Mutating a nanobody against Buchnera aphidicola octanoyltransferase

A lone glutamate stood among the isoleucines and basic side chains of a largely helical patch on the target, octanoyltransferase from Buchnera aphidicola. A 118-residue nanobody was modelled against this patch and altered one mutation at a time. However plausible, the structures and binding effects described here were computed, not measured.

Target sequence: MNIIIRNLGICNWLGIEEKMIKFTKNRSFNTSDELWCLEHYPVFTYGVLEKKKYAPFIHKIPVFKSNRGGKITFHGPGQLIIYLLIDLRRKKIKFYELVNRIEILIIHILKILKISSYTKKKHPGIYVKKKKICSLGFRIINGCSLHGISLNVNMDLKPFNFISPCGNKKIKMTQIKNFKKNITIKNVQEIFIKNFYILFNY

Starting nanobody: QVQLVESGGGLVQAGGSLRLSCVVSGSISSDSLMGWYRQAPGKQRELVAAIFSGGNPVYVDSVKGRFTISKDNAKKTVYLQMNSLKPEDTADYFCNLLTKGGGARDVWGQGTQVTVSS

Predicted complex (target, then binder):
């Protein structure tokens, strides 16, 4: 089964979420899986596990509720977003297995970049030296996934200080640039896509 | 502490077969990826095949249909069955364990040499 890779550039979050939901609700068993590769203009989003309500802006950055898993996070230029639009029934994998394979894939591509990383049981995400470098948030509709991962590459990390990422004030953020000078979104995306094809049998 | 020990390498004529074994000592997370990599002289180490702890095997295109990765959880062993060997398969073969957490996150064996003569 082929997968379609879409390179979308820097996008407004609201329009992209609407398109993801529409694609997922309208797809059939024969619709190809897709990866959407992009960055967002600065935005805070909070998922279905978030119990707090937020004002429409935090430090002039807009805030939206999302139907993804998880709590509040930040997106902005220099953060690689990969949305995974996969028919899990057709792939014959359960949601737990999807999450596990993506976590291993992120750890694997960071290893290629000589960055040792790991997961924590009580604090979702991928960590490097006790700081979070990648966030995961998915949703399943009709056996098909949407949303995905946000991997910090060469972004402004300061907006994370205005929130408690994933509901934990103690969690600090890091990014690939702190370990690899001159790294770009394109470099990281290419490594991700190559290894995604292998580890997901596409 | 986790250790990986490879065995089963050797000299074989083109068209022949070898079976590599990787025995794991220590505790392995159920959420891991084990794989075989190879490195020919003067080249970078490259993935050949991998297997998730409970999932399907994955292969690079150059070995699909010729190589089979499998595991025996009771023996803590991962196998690479190499059939229809070609001279370009000549390399040092390394077993790798990649886990999501704990102390043993990225563990390599010392390797086993495979030489395929024409």
């Amino acid at each position: 089964m082929n997968i379609i890779i879409r390179n979308l550039g820097i996008c407004n979050w609201l329009g992209i979420e609407e398109k993801m939901i529409k694609f997922t609700k309208n797809r059939s068993f024969n619709t190809s899986d897709e990866l959407w590769c992009l960055e967002h203009y600065p935005v805070f989003t909070y998922g279905v596990l978030e119990k707090k309500k937020y004002a429409p802006f935090i430090h002039k950055i807009p805030v939206f509720k999302s139907n993804r898993g998880g709590k509040i996070t930040f997106h902005g230029p220099g953060q690689l977003i990969i949305y995974l639009l996969i028919d899990l029934r057709r792939k014959k994998i359960k949601f737990y297995e999807l999450v596990n394979r993506i976590e291993i894939l992120i750890i694997h591509i960071l290893k290629i970049l000589k960055i040792s990383s790991y997961t924590k049981k009580k604090h979702p995400g991928i960590y490097v030296k006790k700081k979070k470098i990648c966030s995961l948030g998915f949703r399943i509709i009709n056996g098909c996934s949407l949303h995905g991962i946000s991997l910090n590459v060469n972004m402004d990390l300061k907006p994370f200080n205005f929130i408690s990422p994933c509901g934990n004030k103690k969690i600090k953020m890091t990014q690939i640039k702190n370990f690899k000078k001159n790294i770009t979104i394109k470099n990281v995306q290419e490594i991700f896509i190559k290894n995604f094809y292998i580890l997901f049998n596409y | 502490q986790v250790q990986l020990v490879e065995s089963g390498g050797g000299l074989v004529q083109a068209g022949g077969s070898l079976r590599l074994s990787c025995v794991v000592s220590g505790s392995i997370s159920s959420d891991s990826l084990m794989g075989w990599y190879r490195q020919a002289p003067g080249k970078q180490r490259e993935l050949v095949a991998a297997i998730f702890s409970g999932g399907n095997p994955v292969y690079v295109d150059s070995v699909k249909g010729r190589f089979t990765i499998s595991k025996d959880n009771a023996k803590k062993t991962v196998y690479l069955q190499m059939n229809s060997l070609k001279p370009e398969d000549t390399a040092d073969y390394f077993c790798n364990l990649l886990t999501k957490g704990g102390g043993a996150r990225d563990v390599w064996g010392q390797g086993t040499q495979v030489t395929v003569s024409s």

Residues are numbered sequentially along each chain, not by an antibody scheme. At the start, the glutamate, target E103, paired with binder K100 in CDR3, and target K111 paired with binder D106. Binder L33, F52, V58 and L98 together covered the hydrophobic target residues I104, I107, I198 and L199. Each step began from the best design so far, called the template.

1. When P57T was introduced into the template, predicted binding declined sharply. This CDR2 proline had hydrogen-bonded to target N201 through its backbone, and threonine did the same, so the contacts did not explain the drop. The proline ring may have held the backbone in a useful shape. The template kept P57.

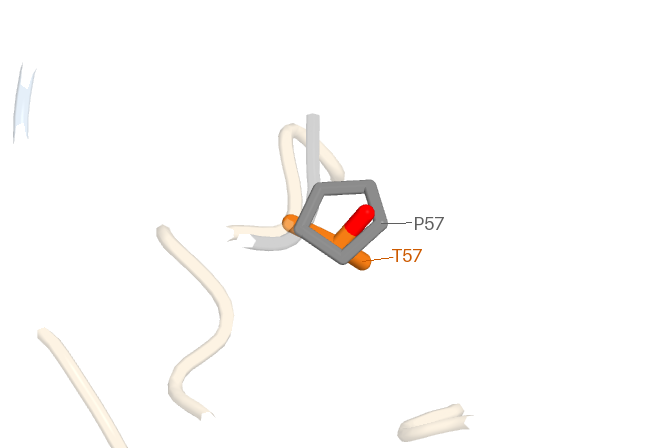
P57T is shown with the old side chain in gray and the new in orange, and no target residue (blue in these close-ups) is near enough to appear. In every panel, a dashed line is a polar contact in that particular model; a bond that most other predictions lack is treated as absent in the text.

2. The way I read the prediction, K100S was a large loss for binding. The CDR3 lysine had formed a salt bridge with target E103, hydrogen-bonded to target N100, and lain against target I104, I107 and T119, while its backbone also bonded to T119. The serine variant could not be placed reliably, so its contacts were unknown. Serine presumably lacked the reach and charge to stand in, and K100 stayed.

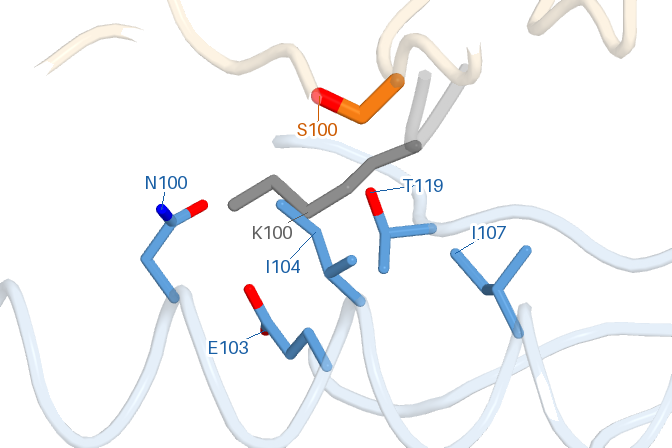
K100S is overlaid on the earlier design's pose, beside target N100, E103, I104, I107 and T119.

3. With D31R, the modelled interaction was essentially undisturbed. In CDR1, the aspartate had hydrogen-bonded to target Y96 and rested against target N100. Arginine only grazed N100, while binder V60 picked up a contact with target I198. Tolerance of a reversed charge suggested that an acid was not essential here, but the template remained as it was.

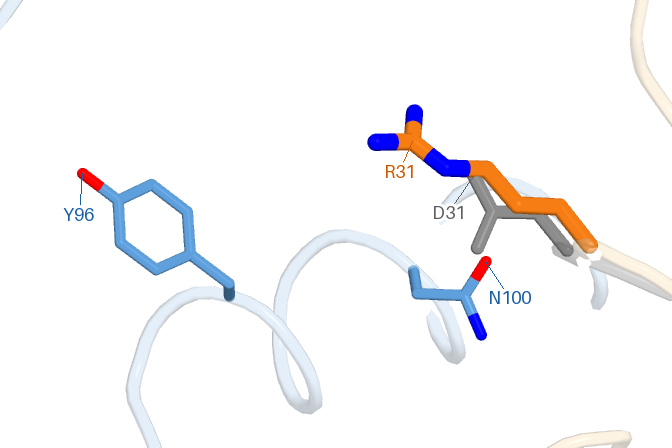
D31R is shown with target Y96 and N100.

4. Here is what L98M did to this binder: it greatly lowered predicted affinity. Methionine met target I107 and H108 just as the CDR3 leucine had. Nearby, however, binder N96 lost its hydrogen bond to target K111, and binder R105 came away from target Y118. The longer, more flexible side chain may have unsettled its neighbours, and the mutation was dropped.

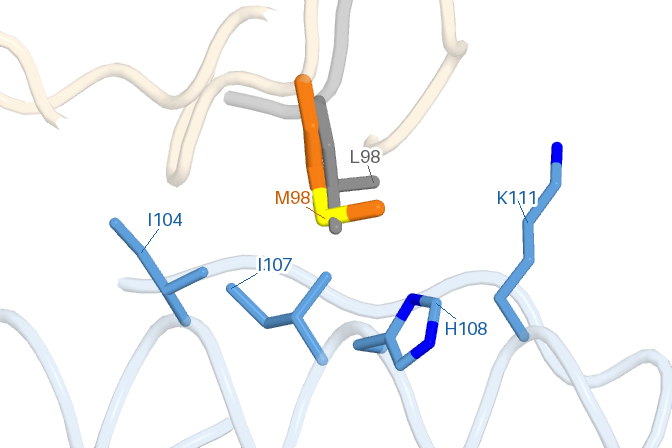
L98M is shown among target I104, I107, H108 and K111.

5. Checked in silico, S32Y looked like a binder upgrade. Serine at this CDR1 position had only brushed target I104, and tyrosine did no more, leaving the gain unexplained by contacts. One possibility is that the aromatic ring steadied the loop between binder D31 and L33, both of which touched the target. S32Y became part of the template.

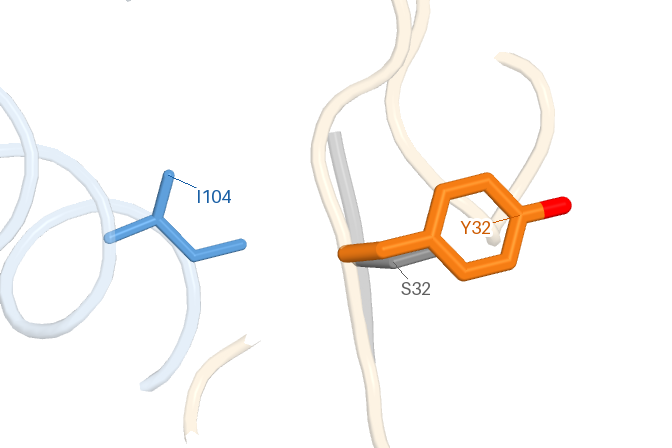
S32Y is shown next to target I104.

6. For P57T, now made alongside Y32, predicted affinity was again far lower than the template's. Proline had supplied its backbone hydrogen bond to target N201, but this time the threonine variant gave no trustworthy pose for comparison. The same outcome in two backgrounds was consistent with a structural role for proline in CDR2, and P57 was retained.

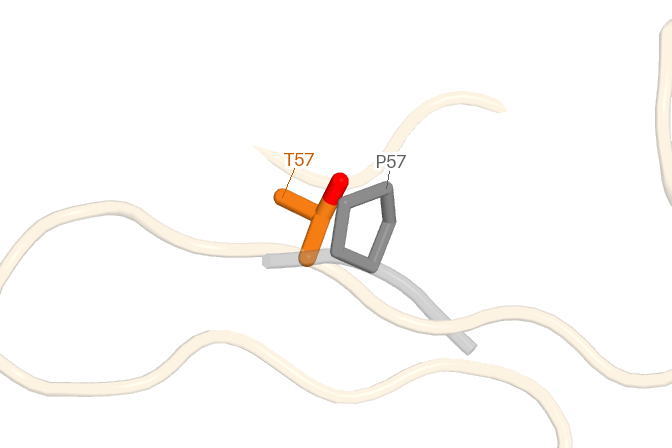
P57T is shown with no target residue close enough to be drawn.

7. When F52I entered the template, computed binding fell steeply. The CDR2 phenylalanine had spanned target R101, I104 and L199, whereas isoleucine reached only R101 and I104. Binder N56 also lost contact with target R101, although binder L98 gained one with target K111. Hydrophobicity alone seemed insufficient where a broad, flat ring had bridged separate stretches of the target. F52 stayed.

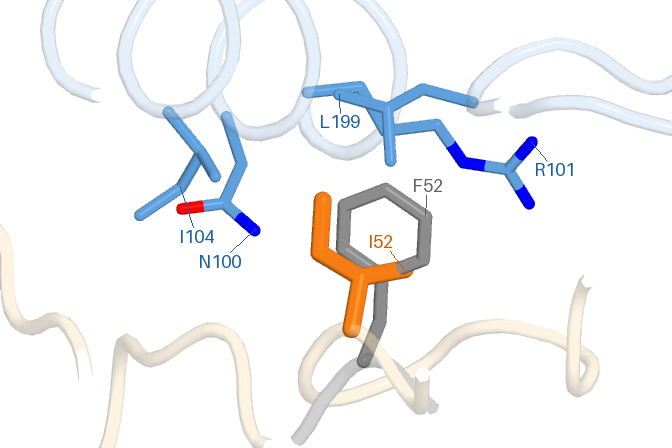
F52I is shown with target N100, R101, I104 and L199.

8. As I saw it, V58N was a non-event for predicted binding. Asparagine preserved the CDR2 valine's contacts with target I198 and L199 and added a hydrogen bond to target N201. A new hydrogen bond often yields little because both partners must give up bonds to water, which may have applied here. The mutation was not carried forward.

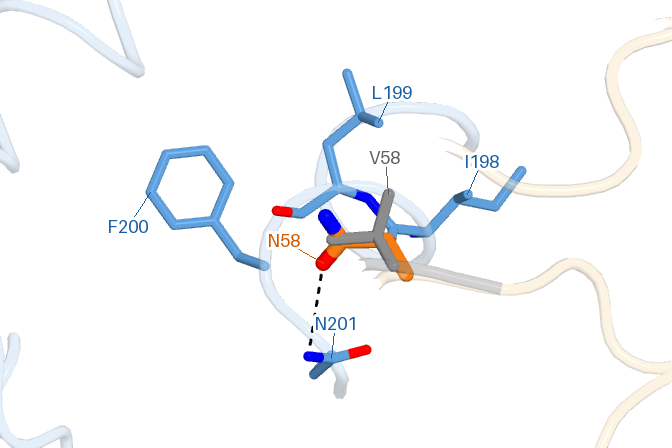
V58N is shown beside target I198, L199, F200 and N201.

9. Due to V58I, the modelled interaction was badly undermined. Isoleucine touched the same target residues as valine, I198 and L199, so the contacts offered no clear cause. Since asparagine had been tolerated, the trouble may have been extra branched, nonpolar bulk in a place with little room for it. The template was unchanged.

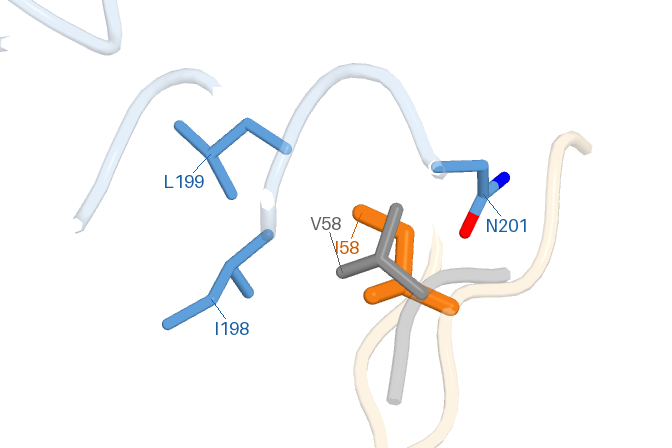
V58I is shown beside target I198, L199 and N201.

10. What L98T did to this binder was to lower its expected affinity by a wide margin. Threonine kept the leucine's contacts with target I107 and H108, reached target I104 and hydrogen-bonded to target K111. Binder Y37 also gained a hydrogen bond to target H108, and binder F52 met target F200. Against this, the salt bridge from binder D106 to target K111 disappeared, as did binder N56's contact with target R101 and binder P57's backbone bond to target N201. As with methionine, replacing leucine appeared to disturb the wider interface, and L98 was kept.

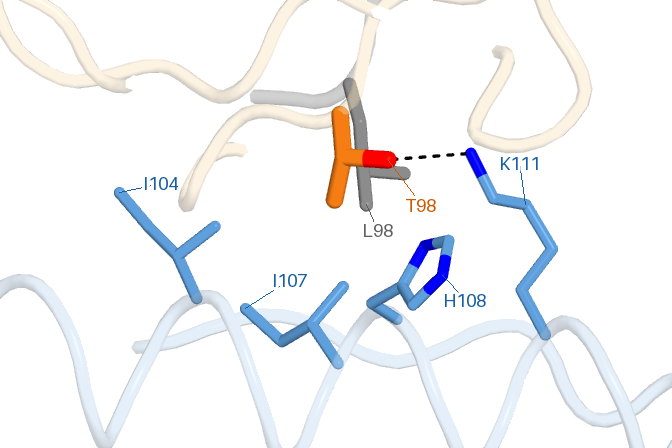
L98T is shown among target I104, I107, H108 and K111.

11. Tested in silico, K100Y looked like a major downgrade. The variant had no dependable pose, so nothing could be said about which of the lysine's contacts with target N100, E103, I104, I107 and T119 survived. Tyrosine is much larger than serine yet also fared poorly, suggesting that size could not replace a flexible chain with a positive tip. The lysine remained.

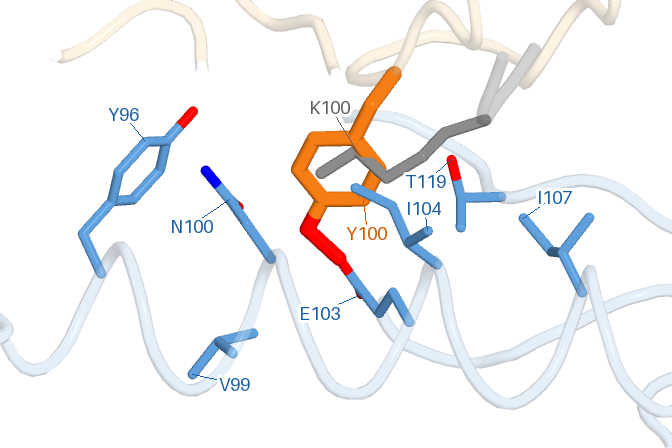
K100Y is shown with nearby target residues, including N100, E103, I104, I107 and T119.

12. For variant D31L, predicted affinity was far lower than the template's. Leucine still rested on target N100 but could not make the aspartate's hydrogen bond to target Y96. Arginine had lost that bond too without a clear penalty, so the bond alone was an unlikely cause. More plausibly, this position suited a polar side chain. D31L was set aside.

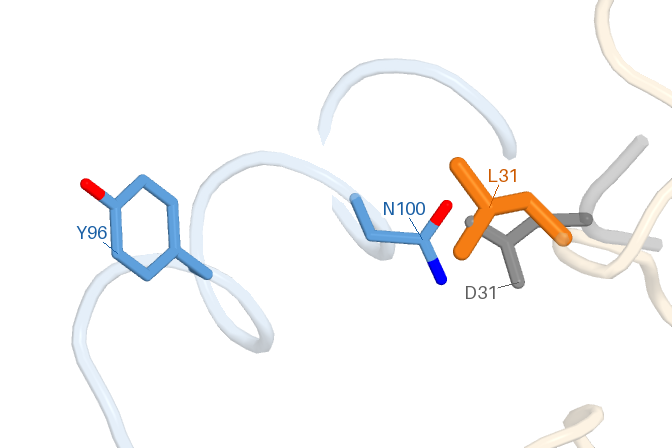
D31L is shown with target Y96 and N100.

13. When V58G was introduced into the template, predicted binding improved. Valine had pressed against target I198 and L199, whereas glycine only skimmed I198. Binder P57 lost its backbone bond to target N201, and binder D31 gained a hydrogen bond to target N100. Removing the side chain may have let the nanobody settle differently, which would fit the penalty for isoleucine and the neutral result for asparagine. V58G joined S32Y in the template.

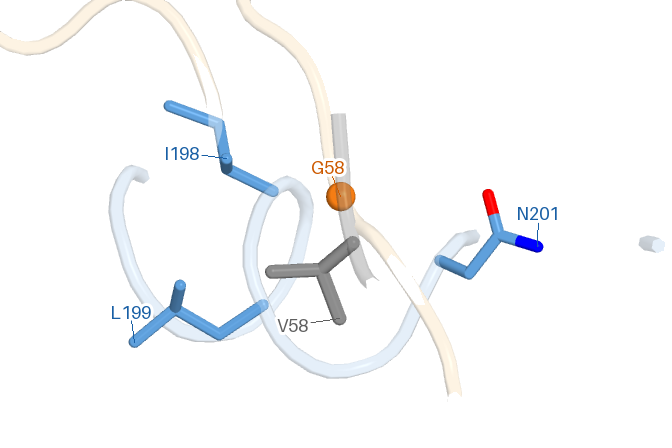
V58G is shown beside target I198, L199 and N201.

14. To my eye, D106G was a heavy loss for computed binding. The CDR3 aspartate had lain against target K111 in a salt bridge, and glycine scarcely reached that lysine. Binder N96 also lost its hydrogen bond to K111, and binder R105 left target Y118. The acid probably both paired with the target's charge and helped organize this part of the loop. D106 stayed.

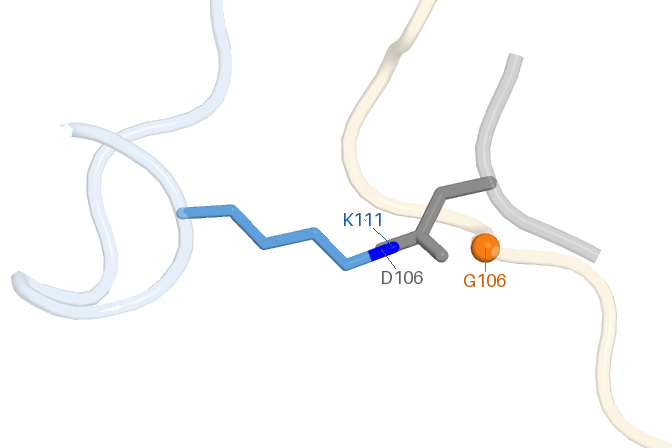
D106G is shown next to target K111.

15. Owing to K100L, the predicted interaction was weakened. Leucine still touched target N100, E103 and I104, but gave up the lysine's salt bridge, its hydrogen bonds and its contacts with target I107 and T119. Binder G101 gained a backbone bond to T119, while binder N56 parted from target R101. The setback was milder than those for serine or tyrosine on earlier templates, perhaps because leucine mimicked the lysine's hydrocarbon stem. The template kept K100.

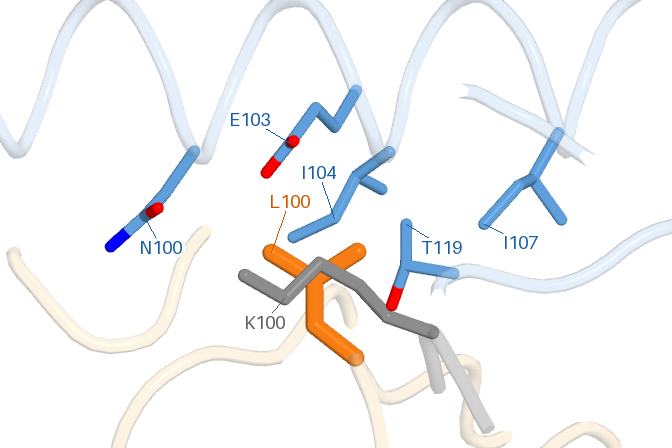
K100L is shown with target N100, E103, I104, I107 and T119.

16. Here is what D31N did to this binder: it left predicted affinity about the same. In this template the aspartate touched and hydrogen-bonded to target N100, and asparagine did both as well. Together with the arginine and leucine results, this pointed to polarity mattering more than charge at binder position 31. D31N was not adopted.

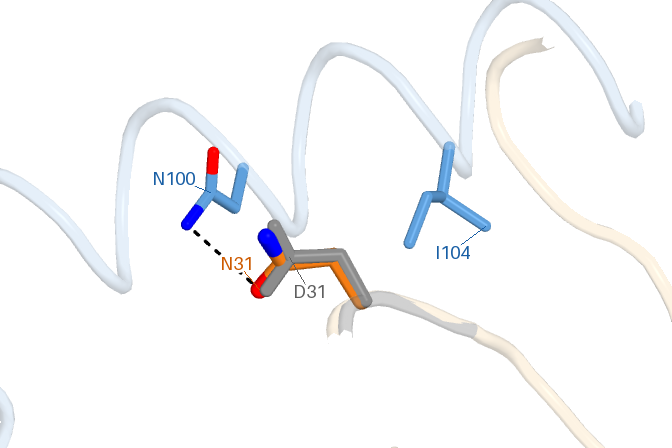
D31N is shown with target N100 and I104.

The best design overall carried S32Y and V58G. It was predicted to bind far better than the starting nanobody, and its interface was modelled with confidence.

Final nanobody: QVQLVESGGGLVQAGGSLRLSCVVSGSISSDYLMGWYRQAPGKQRELVAAIFSGGNPGYVDSVKGRFTISKDNAKKTVYLQMNSLKPEDTADYFCNLLTKGGGARDVWGQGTQVTVSS

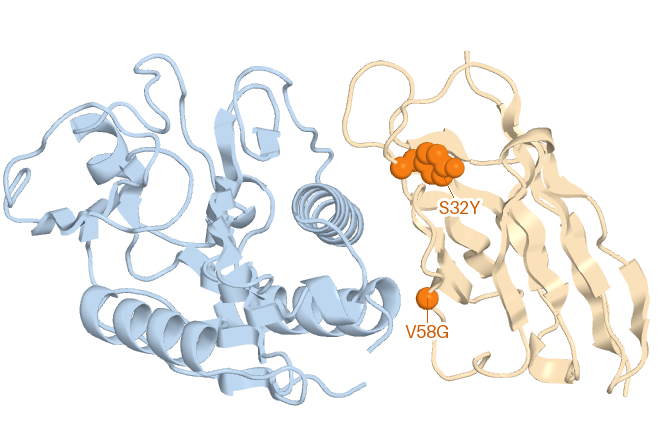
The whole final complex is shown with the target in pale blue, the binder in pale orange and the changes from the start, S32Y and V58G, as orange spheres.

Against this target, the predictions favored a hydrophobic centre supported by complementary charges. Binder L33 and an aromatic F52 covered target I104 and L199, though L33 was never varied, and leucine at binder position 98 fitted against target I107 and H108. In CDR3, the preferred charges were lysine at 100, reaching target E103, and aspartate at 106, holding target K111 together with binder N96.

Around that core, the predictions favored a binder with a polar residue at 31, tyrosine at 32, proline at 57 and glycine at 58. They argued against removing either of those CDR3 charges, trading F52 or L98 for the other shapes tried, and placing leucine at 31, threonine at 57 or isoleucine at 58. Added contacts were a poor guide by themselves, and both mutations that improved predicted binding left the hydrophobic centre and the salt bridges in place.